Interviewer: The target is a DUF1643 domain-containing protein from Acinetobacter: MDFDVNGFFYTDNFGDDCRKYLNITRKATTLTSPQLMIVMMNPGSSVPIDETANNILTPTLYDPTQLQIMRIMDRKGIDFARIINLSDLRESKSSKFYSKIKNSRKDNQHSIFHESRMNDLASLYEKNVLVIFAWGVNPALDELTQLACNTLKVSNPLGILNNNRYYHARPRTVSEQRKWLDCILKQK

The starting design is a 63-residue minibinder: MTEEEREWIREQSYRFAAAFLEGLEDDDDDDDDDDDDEDDRDEPPEQVPIPVSQYLEDYRARQ

A model of the two together, with the target as the first chain:
Amino acid sequence: MDFDVNGFFYTDNFGDDCRKYLNITRKATTLTSPQLMIVMMNPGSSVPIDETANNILTPTLYDPTQLQIMRIMDRKGIDFARIINLSDLRESKSSKFYSKIKNSRKDNQHSIFHESRMNDLASLYEKNVLVIFAWGVNPALDELTQLACNTLKVSNPLGILNNNRYYHARPRTVSEQRKWLDCILKQK
Amino acid sequence: MTEEEREWIREQSYRFAAAFLEGLEDDDDDDDDDDDDEDDRDEPPEQVPIPVSQYLEDYRARQ
């Protein structure tokens, strides 16, 4: 294990469990800011090792999506990456997530790209570094992806674009996961 | 929780995540399935993590 993974977890004003961001850092690094930004869909089932940790960057369980990012970091010689998401909501099932953002959470304040979150975005998004968009291609995401694109205004992000949507970093099958990885690595 | 317990939990969660990717590599990518659900292929699979309490229980039982 060459990388440490640390997430920032909180409960929002709506009572929902959230993760604001996640840092993946090589153990020996002295870097204090990311060399790579990744914008994904949502944290899924991400879990702090200390379940009482709240509003603090804390050691986090490893997951397969993080390992995909670590593969990129190794191939590109990157020691510090930061993941943020279209939404901070820790919902592990995509269909439930899509329903939630269309119904009970239409407020969009769970998104770091909402105007009420300007200070969070300003402190967490590192400008002028490599950025990957990997938030998924489901049309239910379109309002949030429009918010992200309008806010970030990145000219040439890394990512696999199809019909104005970016493929997720961890699709269902190993074959598609490998295709995503190989395609990203060719873009640099 | 001790520092030794934390490190064991990190190592186990890494191995579980790596095995999950290997298990997906053992999937028969030779499926001849009808692709009516093409959009679902691009959806991340649901993953339920092993709870931290289960990792702790397993570590302590081995002592």

How does it sit?

Designer: Its first helix lies along target L61, Y62, P64 and L67. The loop spanning binder E43 to Q47 hydrogen-bonds to target S92, S94, Y98, N138 and R170, and the third helix rests against target I49 and L61. All structures and binding outcomes here are computed, not measured.

Interviewer: What do E25M and V52M do?

Designer: Computed binding goes down. Binder position 25 makes no lasting contact either way. V52 touches target I49 and L61, whereas methionine keeps only I49, so compact valine may fit better.

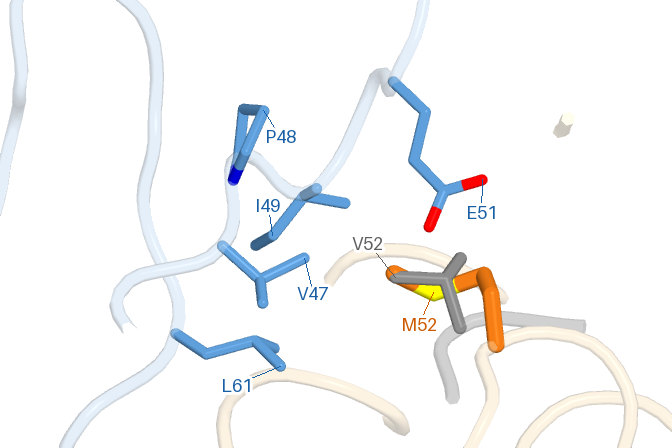
V52M near target I49 and L61, with the old side chain gray, the new one orange and target residues blue. The close-ups each come from a single predicted structure, whose polar contacts are dashed; a bond that most other predictions lack is treated as absent in the text.

Interviewer: And I9K with P49E?

Designer: Computed binding goes down sharply. Lysine still reaches target I49, but brings charge to a hydrophobic contact. Glutamate loses proline's contact with target S45, and the pose shifts. Either edit could be responsible.

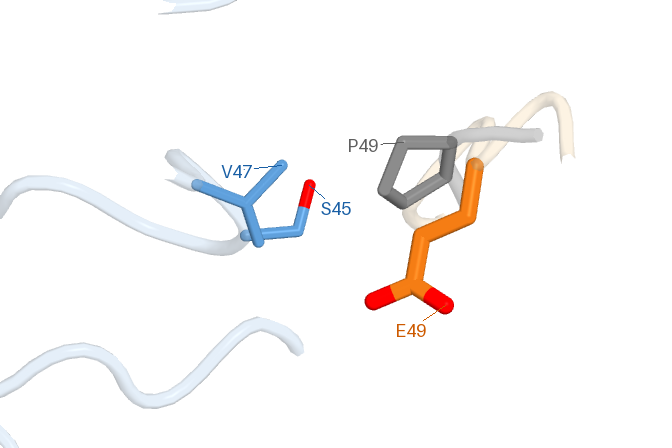
P49E near target S45 and V47.

Interviewer: How about R10Y with R41E?

Designer: The pair is predicted to diminish binding greatly. Tyrosine keeps target Y62, trading target M1 for I49 and a hydrogen bond to V5's backbone. Binder position 41 loses its backbone bond with target R172, and its new negative charge may be unwelcome near target E176.

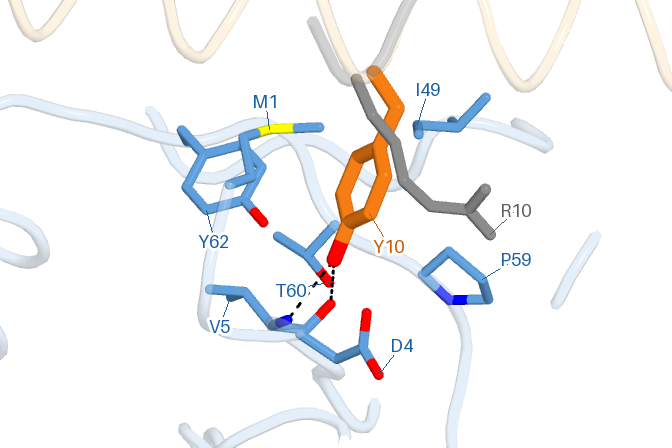
R10Y near target M1, V5, I49 and Y62.

Interviewer: What about D29Y and E46M?

Designer: Computed binding goes down. Neither residue at binder position 29 engages the target. Methionine keeps E46's contact with target K93 but loses the hydrogen bond to S92, a plausible cost.

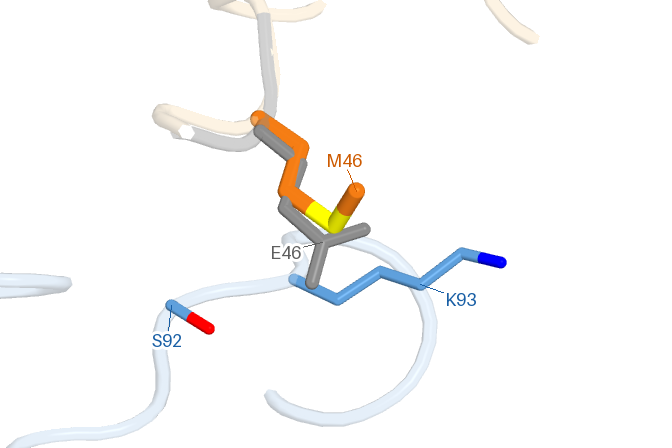
E46M near target S92 and K93.

Interviewer: And E43Q with Y55I?

Designer: They are predicted to diminish binding. Binder E43 hydrogen-bonds to target S94, Y98 and N138, while glutamine merely rests against Y98. The smaller isoleucine also loses Y55's contact with target L61.

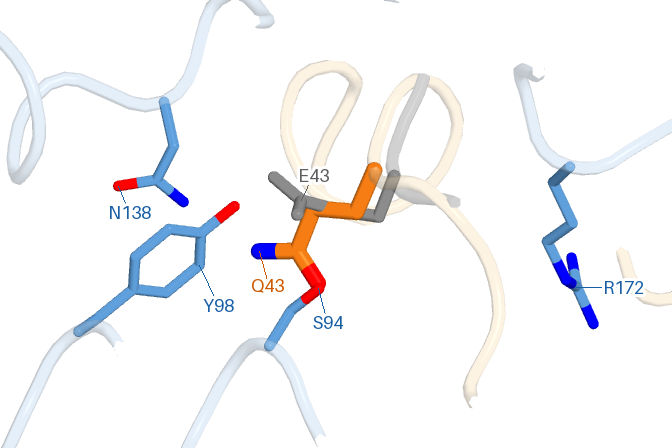
E43Q near target S94, Y98 and N138.

Interviewer: What happens with S13N and R41E?

Designer: Computed binding goes down steeply. This variant cannot be placed reliably, so its contacts are unknown. Binder S13 fits against target L61 and bonds to Y62's backbone, where asparagine may be too large, but R41E also appears in an earlier steep decline.

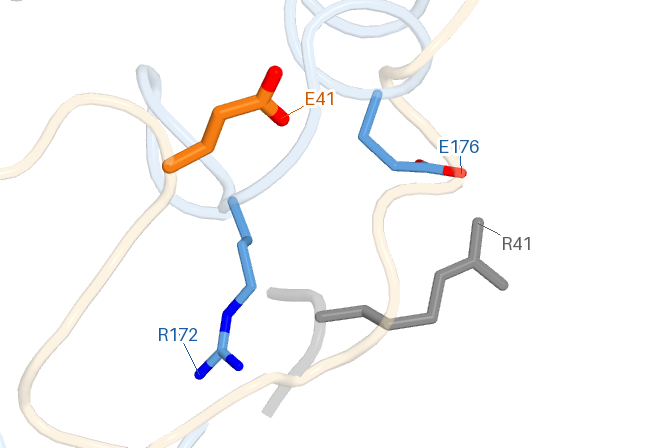
R41E laid onto the earlier design's pose, near target R172 and E176.

Interviewer: And Y14R with E46D?

Designer: Computed binding goes far down, and the pose is uncertain. Arginine replaces a ring that sits against target M1, Y62 and L67, while aspartate shortens the side chain reaching target S92. Both could hurt.

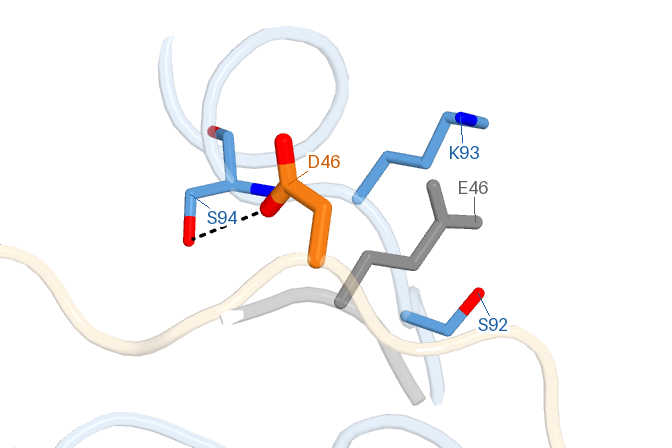
E46D near target S92, K93 and S94.

Interviewer: How do A17E and E46I fare?

Designer: They are predicted to diminish binding severely, with no dependable pose. Binder A17 nestles against target D63, P64 and L67, where glutamate might be crowded and repelled by D63. Isoleucine's side chain cannot hydrogen-bond to target S92.

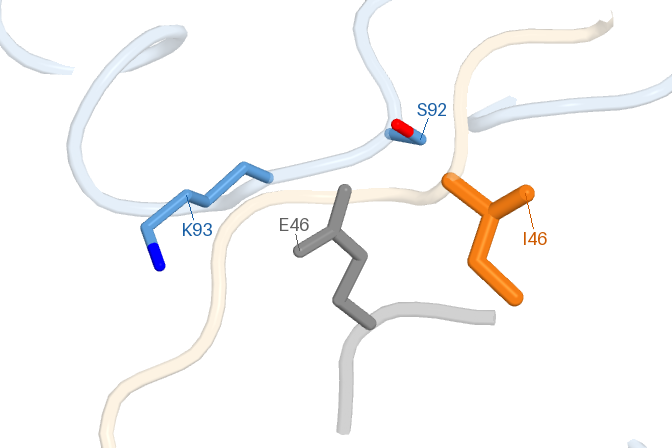
E46I laid onto the earlier design's pose, near target S92 and K93.

Interviewer: What about L21A with E46D?

Designer: Computed binding goes down. Leucine covers target P64, L67 and R71, whereas alanine only grazes its surroundings. Aspartate keeps target K93 but loses S92, suggesting that glutamate's length matters as well as its charge.

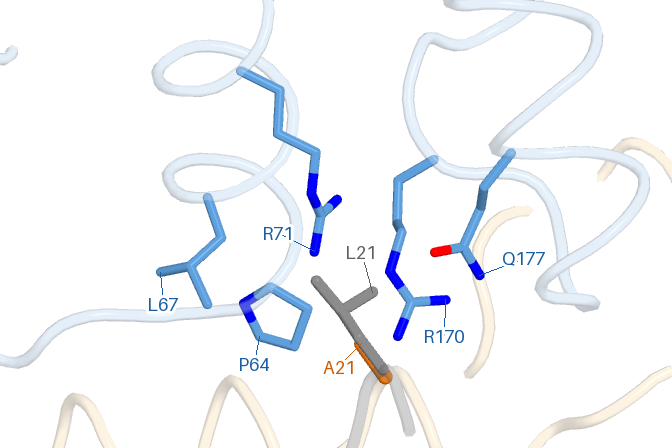
L21A near target P64, L67 and R71.

Interviewer: And E25Q with Q47L?

Designer: Computed binding stays about level. Binder position 25 remains unengaged. Leucine loses glutamine's hydrogen bond to target R170 but keeps the P64 contact and the backbone bond to S45. Binder P45's backbone now bonds to R170, perhaps compensating.

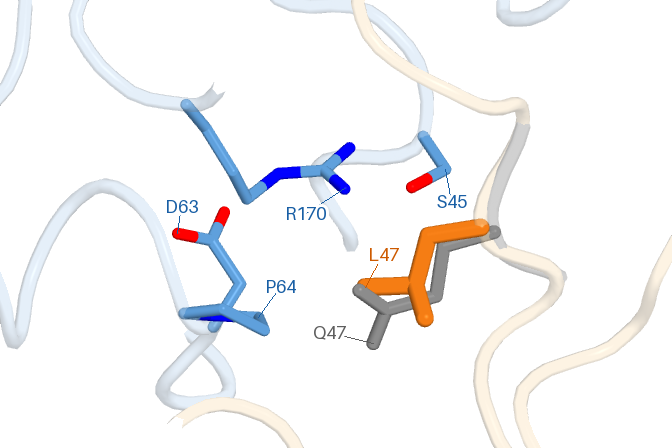
Q47L near target S45, P64 and R170.

Interviewer: What do I9L and L21M do?

Designer: Computed binding goes down. Leucine at position 9 only brushes target I49, loosening isoleucine's contact. Methionine keeps target P64 and L67 and exchanges R71 for Q68. Their effects cannot be separated here.

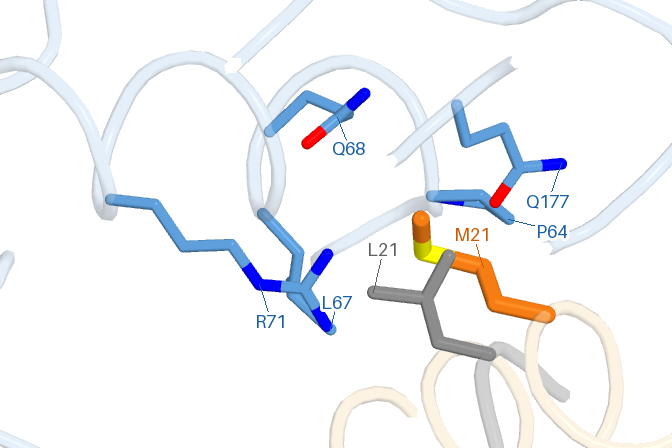
L21M near target P64, L67, Q68 and R71.

Interviewer: How about E25P with D42N?

Designer: These are predicted to boost binding, and the variant becomes the best design so far. Unlike glutamate, proline makes a backbone bond with target V174, perhaps by stiffening the loop. Asparagine keeps target V137 and Y167, bonds to H168's backbone and removes a negative charge near E176. Either edit could help.

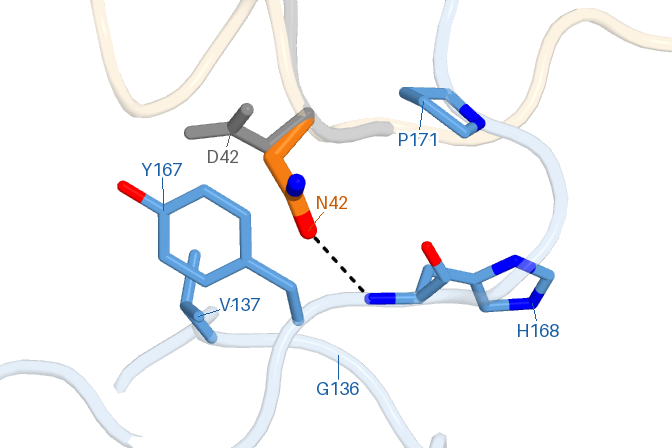
D42N near target V137, Y167 and H168.

Interviewer: On that design, what about L21M and D40A?

Designer: Computed binding goes up, so both edits join the best design so far. Leucine here touches target P64, L67 and R170. Flexible methionine gives up R170 but adds Q68, R71 and Q177. Alanine keeps aspartate's backbone bond to target R172 while shedding charge. Since L21M also appears in a losing variant, its partner edit or the surrounding design probably matters.

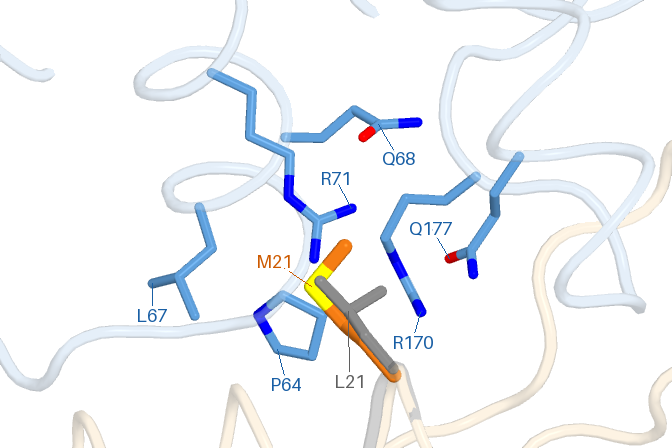
L21M near target P64, L67, Q68, R71 and Q177.

Interviewer: And E3A with E43Q?

Designer: Computed binding goes down sharply. Binder position 3 stays clear of the target. Glutamine hydrogen-bonds to target Y98 but loses S94 and N138. Both variants with E43Q disrupt this network, suggesting it needs a charged acceptor.

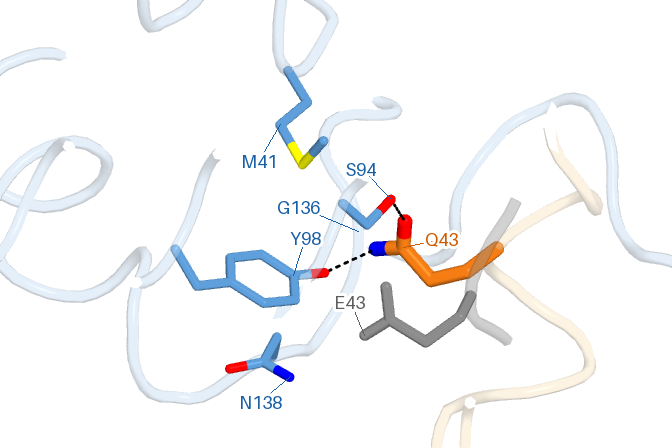
E43Q near target S94, Y98 and N138.

Interviewer: What about D26E and D27E?

Designer: Computed binding is essentially unchanged. The longer E26 gains a salt bridge with target R178 and firmer contact with V174 and S175. E27 loosens aspartate's hold on target T173 and S175, possibly offsetting that.

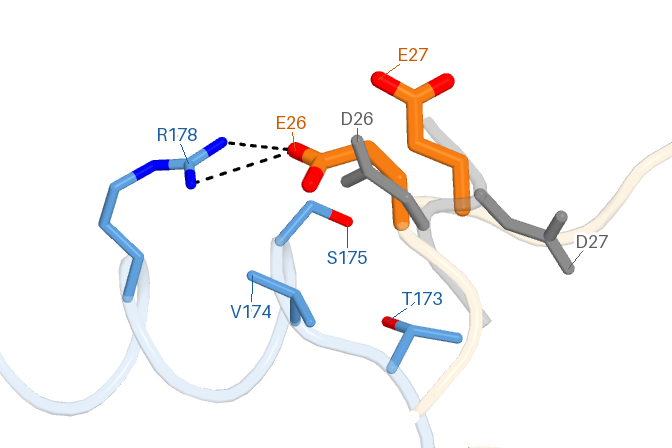
D26E and D27E near target T173, V174, S175 and R178.

Interviewer: And R10K with D26E?

Designer: Computed binding holds roughly steady. Lysine keeps target Y62 and adds I49. E26 again reaches target R178, but binder L24 and D27 lose contact with target T173. The extra salt bridge brings no evident net gain.

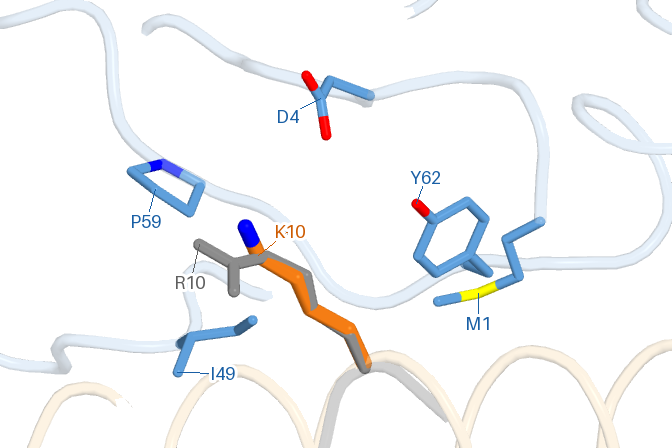
R10K near target I49 and Y62.

Interviewer: Which design is best overall?

Designer: The one carrying L21M, E25P, D40A and D42N, which is predicted to bind better than the start, with a confidently modelled interface: MTEEEREWIREQSYRFAAAFMEGLPDDDDDDDDDDDDEDARNEPPEQVPIPVSQYLEDYRARQ

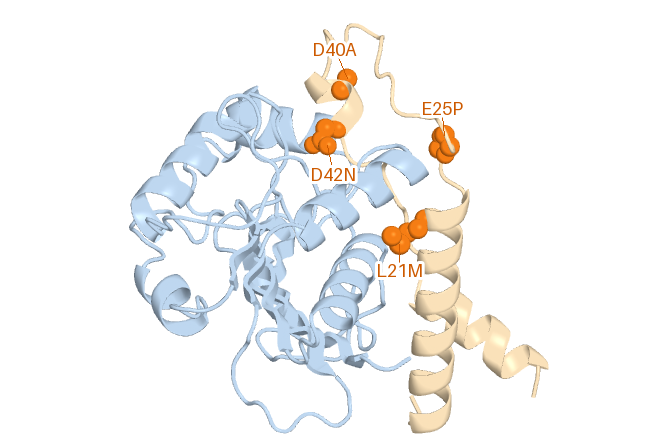
The final complex, with the target pale blue, the binder pale orange and side chains differing from the start as orange spheres.

Interviewer: What does this target want from a binder?

Designer: The edits come in pairs, so individual preferences are inferences. The predictions favor a snug first helix along target L61 to L67, with small residues at binder positions 13 and 17, aromatic Y14 and a sizeable hydrophobic side chain at 21. They favor branched I9 and V52 against target I49, and P49 against target S45.

In the binder's loop, they favor E43 for target S94, Y98 and N138, and E46 for target S92. Nearby, they favor neutral A40 and N42, together with P25 against the backbone of target V174. Binder positions 26, 27 and 47 appear more forgiving.

They weigh against adding charge at binder positions 9, 14 or 17, putting glutamate at 41 or 49, neutralizing E43, and shortening E46 or making it nonpolar.